# Editing a helical minibinder against an NHL repeat protein

The surface covered by this binder is mostly beta strand, with exposed aromatic and aliphatic side chains and several charged residues nearby. It belongs to an NHL repeat-containing protein from bdelloid rotifers, and the sequence used may be just one domain.

Target: MDENGSLYGVDNGKDEVRRYRRGESQGTVIAGGNGSGNRLDQLSYPRYVFVDRDHSVYVSDLVNHRVMKWVEGAKQGIVVAGGQGS

Starting 69-residue minibinder: LNNGKSFEEQLEEILEEMLEKYGEKLSEEAIRFLKLIAEDIKEYGEESEESVKSFRKNLESLIKDILKN

Backbone model:
């Protein structure tokens, strides 16, 4: 949950992270949501999220062995840790 | 693994070092995120010296990125 009362949920079945703003019944995809994979706009079995004060979203992307960061509004993430799966 | 410490103990020691070094600057939410990542690596990660070295590098890189904001 961020400072504005938004909730963030990880859906590892759809490989996406959704944000639910206060009063919304449906969330918005803010990370992943482009199929399972290792491209910068994809996730594969995401596990945990952390949201910073600028509303950037850090996602632990388990199968890809990386932590990704989506800056608010970005269409793809950047790798901030890991990313060299074997 | 080495004679003195298991893979899990080595990862935990690294996590404790990072929290000692950076923990006063990190929110409780950030610390929880780091702990959860460490648990996943303990359970799903390759148990090797290379993985331990990568964990240290990756964890510190992640923390520094979090602290930039």
């Amino acid at each position: 949950m961020d400072e504005n009362g938004s909730l963030y949920g990880v859906d590892n079945g759809k490989d996406e992270v959704r944000r639910y703003r206060r009063g919304e019944s449906q969330g918005t995809v803010i990370a992943g949501g482009n199929g399972s994979g290792n491209r910068l706009d994809q996730l594969s079995y995401p596990r945990y999220v952390f949201v910073d004060r600028d509303h950037s979203v850090y996602v632990s992307d388990l199968v890809n062995h990386r932590v990704m960061k989506w800056v608010e509004g970005a269409k793809q993430g950047i790798v901030v840790a890991g990313g060299q799966g074997s | 693994l080495n004679n003195g410490k298991s893979f899990e103990e080595q990862l935990e020691e690294i996590l404790e070092e990072m929290l000692e070094k950076y923990g006063e600057k990190l929110s409780e939410e950030a610390i929880r995120f780091l702990k959860l990542i460490a648990e996943d690596i303990k359970e799903y990660g390759e148990e090797s010296e290379e993985s331990v070295k990568s964990f240290r590098k990756n964890l510190e890189s992640l923390i520094k990125d979090i602290l930039k904001n």

The binder's second helix laid F33 against a target patch including Y48, F50 and Y58, and paired D40 with target R47. Its third helix brought L62 and I66 against target Y58 and paired D65 with target K69.

All structures and outcomes were computed rather than measured, with each effect coming from a comparison of predicted interfaces. Each design was made from, and compared with, the current lead, initially the starting sequence.

## 1. E29M + A30F + F33R + D65I

E29M + A30F + F33R + D65I was predicted to impair binding severely. No reliable pose emerged, so the new contacts are unknown. Plausibly, arginine suited the aromatic patch poorly, and isoleucine could not replace the salt bridge to target K69.

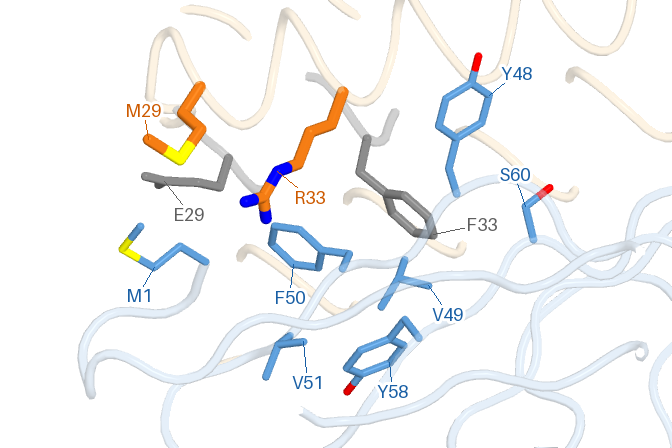
F33R and E29M near target Y48, F50 and Y58, with old side chains in gray, new ones in orange and target residues in blue. Only one of the repeated predictions is pictured each time, with dashes for its possible hydrogen bonds; the discussion ignores those that don't recur across predictions.

## 2. D40Y + Y44A

Predicted binding was impaired by D40Y + Y44A. Binder D40 had formed a salt bridge with target R47 and a hydrogen bond with target Y48, whereas the uncharged tyrosine only rested against target L62. Alanine at binder position 44 no longer reached that leucine. Either loss could have mattered.

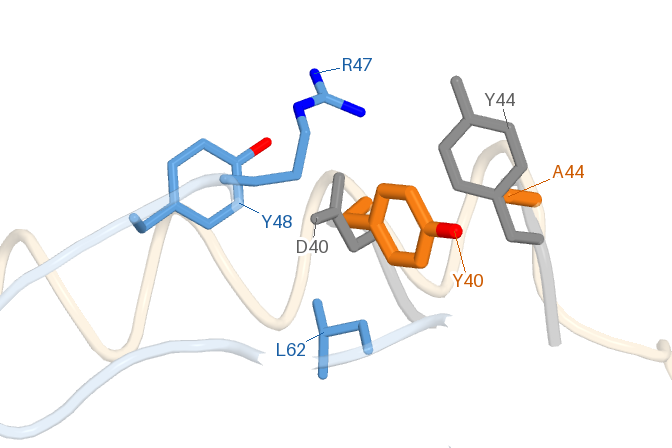
D40Y and Y44A beside target R47, Y48 and L62.

## 3. L1M + G45S + N58L

L1M + G45S + N58L was predicted to improve binding and became the current lead. Binder position 58 traded a hydrogen bond to the backbone of target G82 for nonpolar contact with target A81. Binder S61 also settled against A81, giving up its hydrogen bond to target V80's backbone. The other edited positions had no stable target contact before or after, making N58L the likeliest contributor, though it was not tested alone.

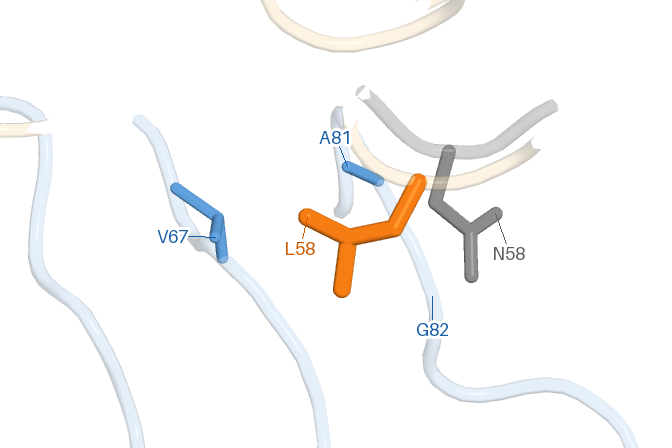
N58L beside target V67, A81 and G82.

## 4. L36F + I66M

With L36F + I66M, the prediction was impaired binding. Binder position 36 still touched target Y48, and position 66 still touched target F50 and Y58. The contacts do not explain the decline.

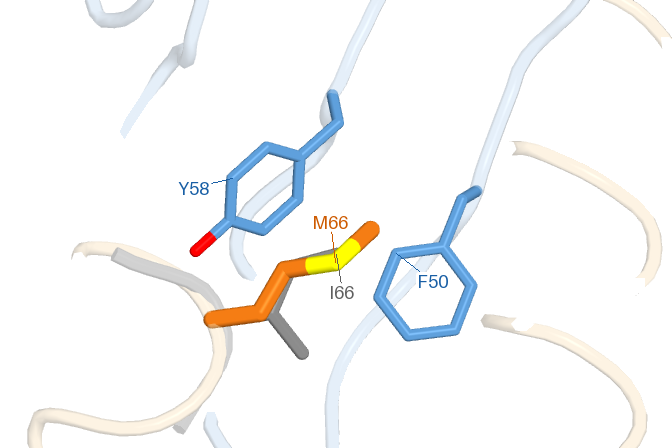
I66M with target F50 and Y58.

## 5. S54K + N69Q

S54K + N69Q improved predicted binding, and both edits were carried forward. The long lysine reached target S86, where serine had lacked a partner. Glutamine lost the hydrogen bonds that binder N69 had made to target D52 and Y58, suggesting that these bonds at the chain's end were dispensable.

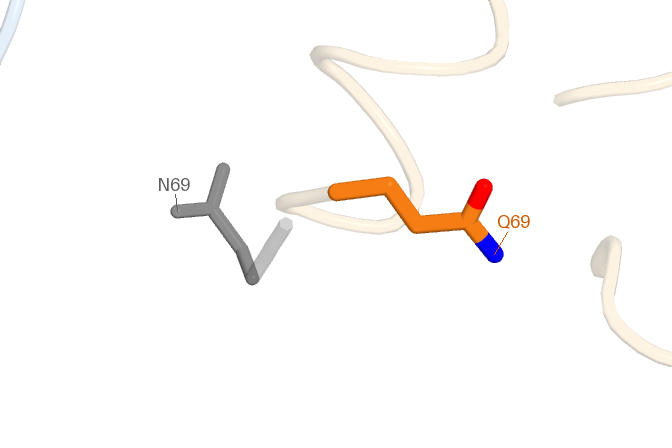
N69Q, with the old binder laid onto the new pose.

## 6. E29D + L36A + I37W

E29D + L36A + I37W left predicted binding about the same, so the current lead stayed. The shortened binder residues 29 and 36 still met target F50 and Y48, respectively. The bulky tryptophan reached target V67 and A81 instead of S60, while binder D40 lost its hydrogen bond to target Y48. Gains and losses may have cancelled.

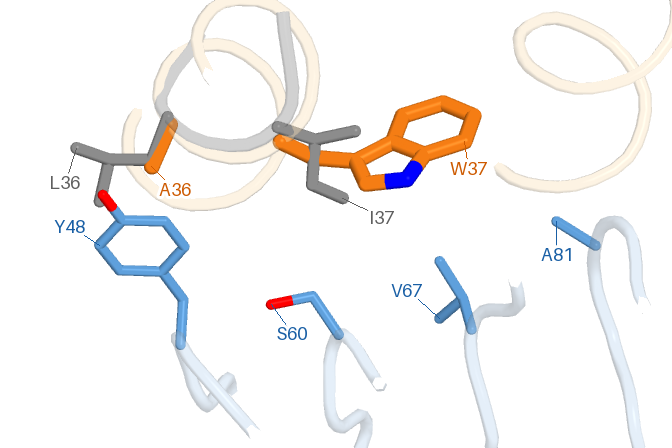
I37W and L36A among target Y48, S60, V67 and A81.

## 7. F33Q + D40R + L58A

A large impairment of binding was predicted for F33Q + D40R + L58A, and the binder could not be placed with confidence. Each edit offers a possible reason: glutamine removed an aromatic ring, arginine put a positive charge where an acid had faced target R47, and alanine offered less surface to target A81.

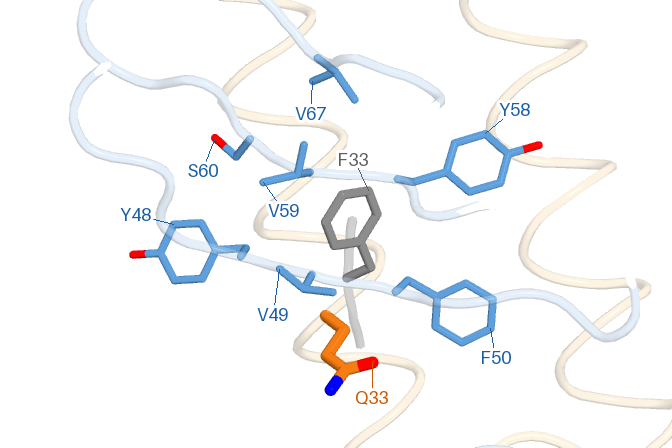
F33Q near target Y48, F50, Y58 and V67.

## 8. A30M + F33V + L62A

A30M + F33V + L62A was predicted to impair binding sharply, leaving no trustworthy pose. Binder F33 and L62 had both covered target Y58 and V67, so shrinking them together may have hollowed out the hydrophobic center of the interface.

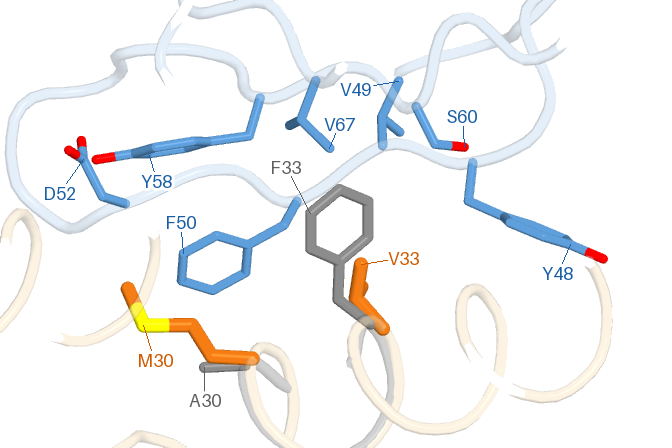
F33V and A30M laid onto the earlier design's pose, near target Y48, F50 and Y58.

## 9. N3K + L62I

The pair N3K + L62I impaired predicted binding. Binder position 3 made no lasting target contact in either form. At position 62, isoleucine kept target V67 but exchanged target Y58 for A81. Its branch lies closer to the backbone than leucine's, which may explain the shift, though the shift need not explain the outcome.

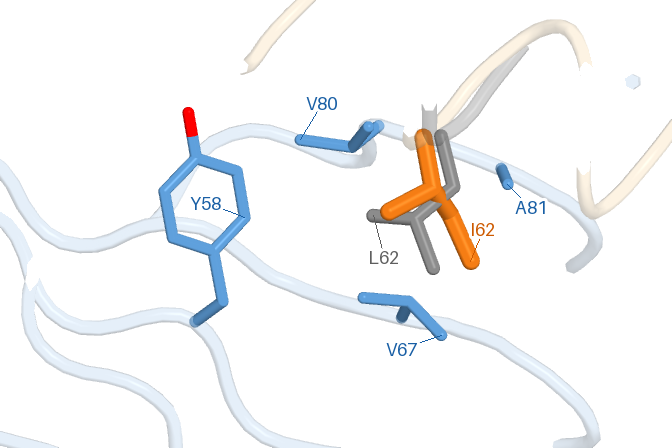
L62I with target Y58, V67, V80 and A81.

## 10. F33M + K54R

Binding was predicted to be greatly impaired by F33M + K54R. Methionine retained contacts including target F50 and Y58 but lost Y48, V49 and V67, suggesting that a flexible chain could not cover the patch as a flat ring had. The arginine only grazed target S86, the lysine's former partner.

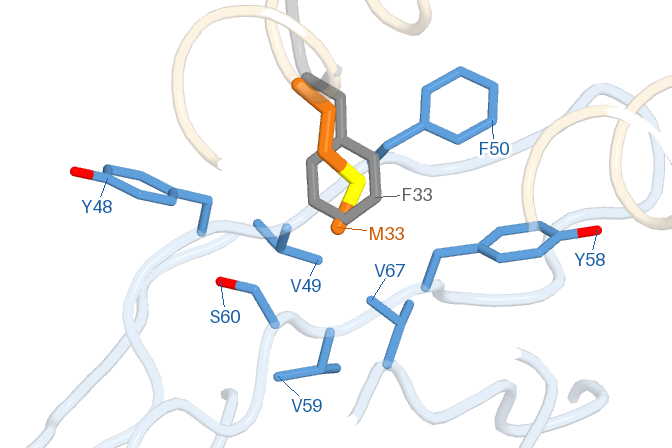
F33M among target Y48, V49, F50, Y58 and V67.

## 11. E29D + K54E + D65N

E29D + K54E + D65N was predicted to impair binding. The neutral asparagine stayed against target V80 but lost aspartate's salt bridge to target K69 and hydrogen bond to target Y58. Binder residue 54 also let go of target S86, while residue 29 kept target F50. The lost charge pair is a plausible cause, but was not isolated.

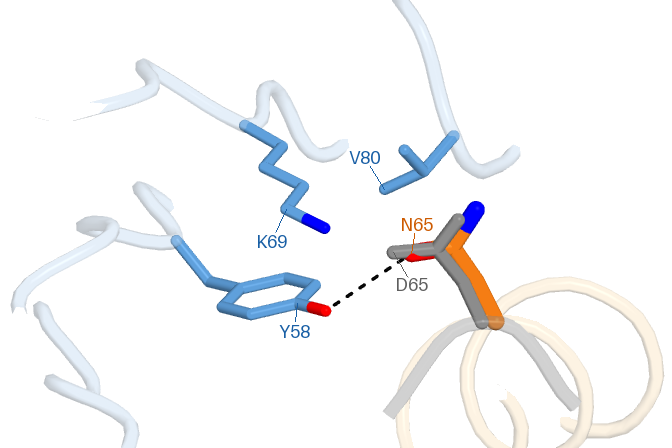
D65N beside target Y58, K69 and V80.

## 12. F33Y + D40E + Y44F

F33Y + D40E + Y44F strongly impaired modelled binding. Tyrosine added hydrogen bonds to the target backbone at Y58 and S60 but lost target V67. Glutamate touched target R47 without the old salt bridge, which binder E43 took up, and phenylalanine lost hold of target L62. The new polar bonds apparently did not make up for the altered fit.

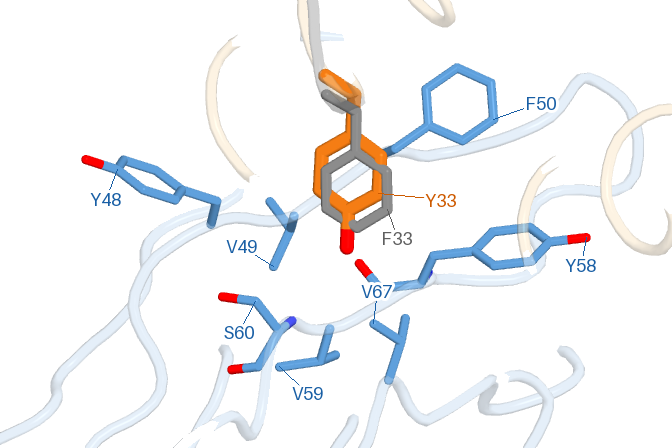
F33Y among target Y48, F50, Y58, S60 and V67.

## 13. F33I + L36F + I37F + D65E

For F33I + L36F + I37F + D65E, predicted binding was heavily impaired. The pose was too uncertain to read contacts from. Rings added farther along the helix did not appear to substitute for the one removed at binder position 33.

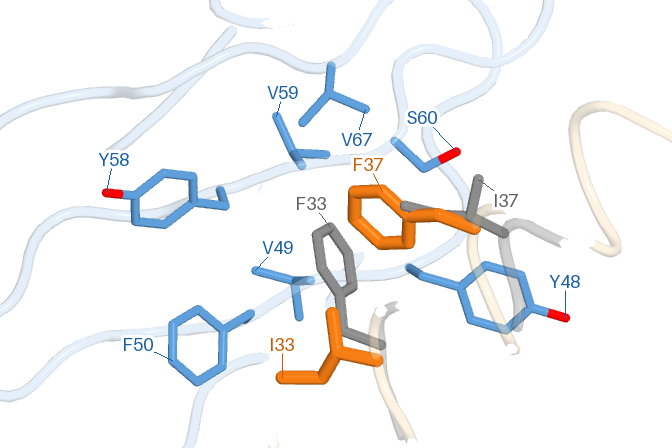
F33I and I37F near target Y48, F50, Y58 and S60.

## 14. I37W + E39L + S61I + L62I

Improved binding was predicted for I37W + E39L + S61I + L62I, which became the current lead. Binder residue 37 moved from target S60 to V67, residue 61 from target A81 to V80, and residue 62 from target Y58 to A81 while keeping V67. Binder residue 39 remained without a steady partner, and D40 lost its hydrogen bond to target Y48.

I37W had appeared in a neutral design and L62I in an unfavorable one. Together with S61I, they may have covered the target's nonpolar V67, V80 and A81 more fully, but no single edit can claim the gain.

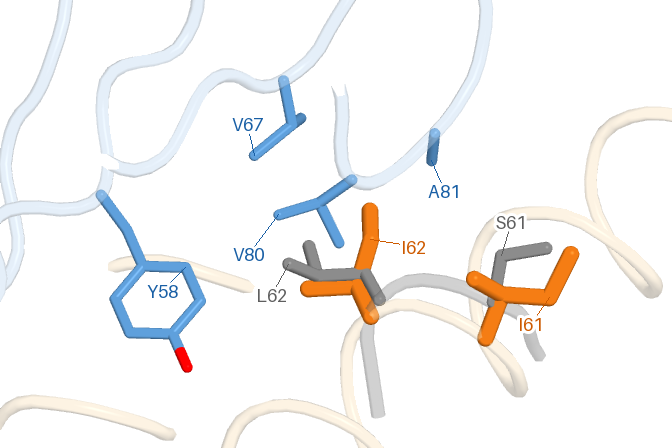
L62I and S61I with target Y58, V67, V80 and A81.

## 15. D40M + D65Y

D40M + D65Y was predicted to impair binding by a wide margin. Methionine lay against target Y48, S60 and L62, and tyrosine against target Y58 and V80. However, the salt bridges to target R47 and K69 were gone, suggesting that packing was a poor substitute for complementary charge here.

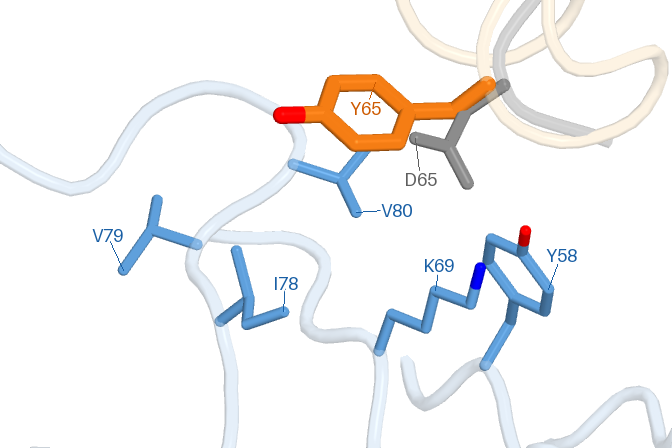
D65Y beside target Y58, K69 and V80.

## 16. S27W + F33I + L58Y

Computed binding was badly impaired by S27W + F33I + L58Y. Tryptophan engaged target F50 and R53, where serine had only brushed F50, and the new tyrosine kept target A81 and G82. Isoleucine retained only target F50 from phenylalanine's broad footprint. Binder W37 picked up target Y48, F50 and Y58, apparently without compensating.

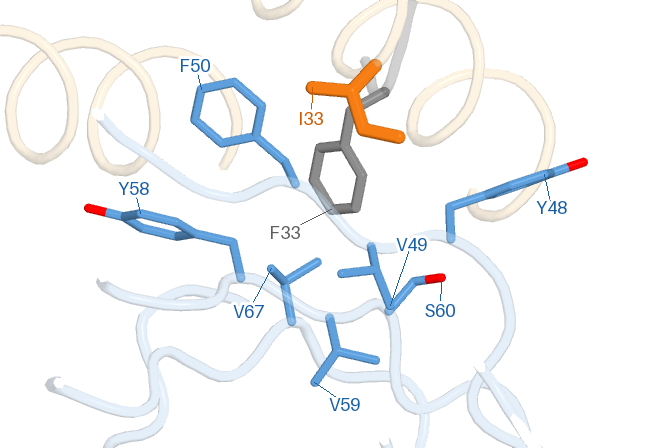
F33I among target Y48, F50, Y58 and V67.

## 17. A30L + I62V + I66L + K68R

A30L + I62V + I66L + K68R brought a large predicted impairment of binding. Both leucines kept their predecessors' partners, valine exchanged target A81 for V80, and arginine lost lysine's salt bridge to target D54. Binder F33 also lost target V59, and D65 a backbone hydrogen bond to target Y58. Several small disturbances may have added up.

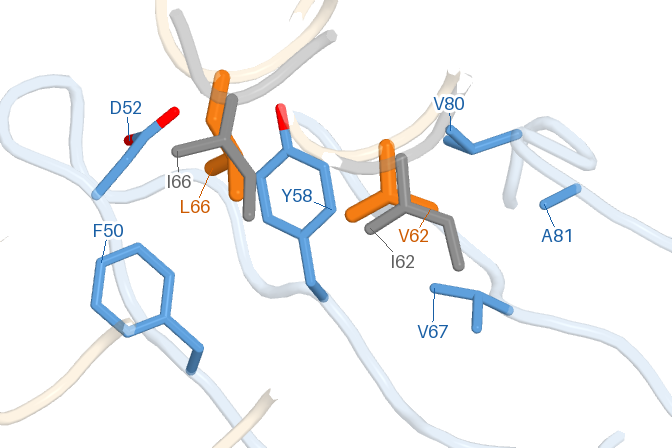
I62V and I66L near target F50, Y58, V67 and V80.

## The best design

Design 14 was the best overall, with a confidently modelled interface and predicted binding far better than the start's. It carried L1M + I37W + E39L + G45S + S54K + N58L + S61I + L62I + N69Q.

Final sequence: MNNGKSFEEQLEEILEEMLEKYGEKLSEEAIRFLKLWALDIKEYSEESEESVKKFRKLLEIIIKDILKQ

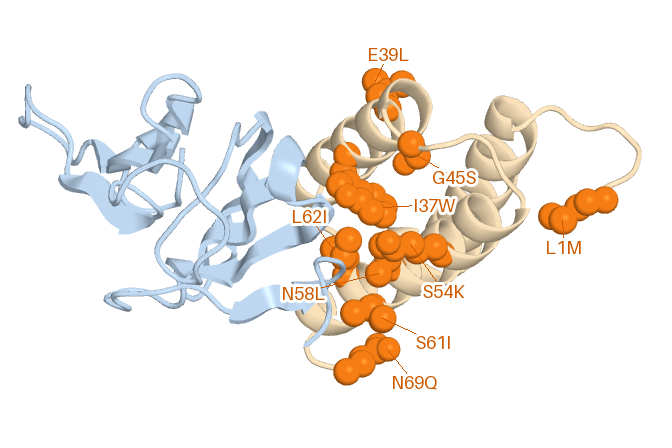
The final complex, with the target in pale blue, the binder in pale orange and side chains that differ from the start as orange spheres.

## What this target wants

The predictions favor phenylalanine at binder position 33, spread across target Y48, F50, Y58 and their neighbors. Every design that replaced it fared far worse, even with tyrosine, although each also carried other edits.

Around that ring, they favor hydrophobic coverage of target V67, V80 and A81, supplied jointly by binder W37, L58, I61 and I62. Binder A30, L36, Y44 and I66 completed the packing, and no design that altered them improved.

They also favor aspartates at binder positions 40 and 65, facing target R47 and K69, and possibly lysine at 68, facing target D54. The changes to avoid are removing the central phenylalanine, trading those acids for neutral or positive side chains, and assuming that a chemically similar residue will fit equally well.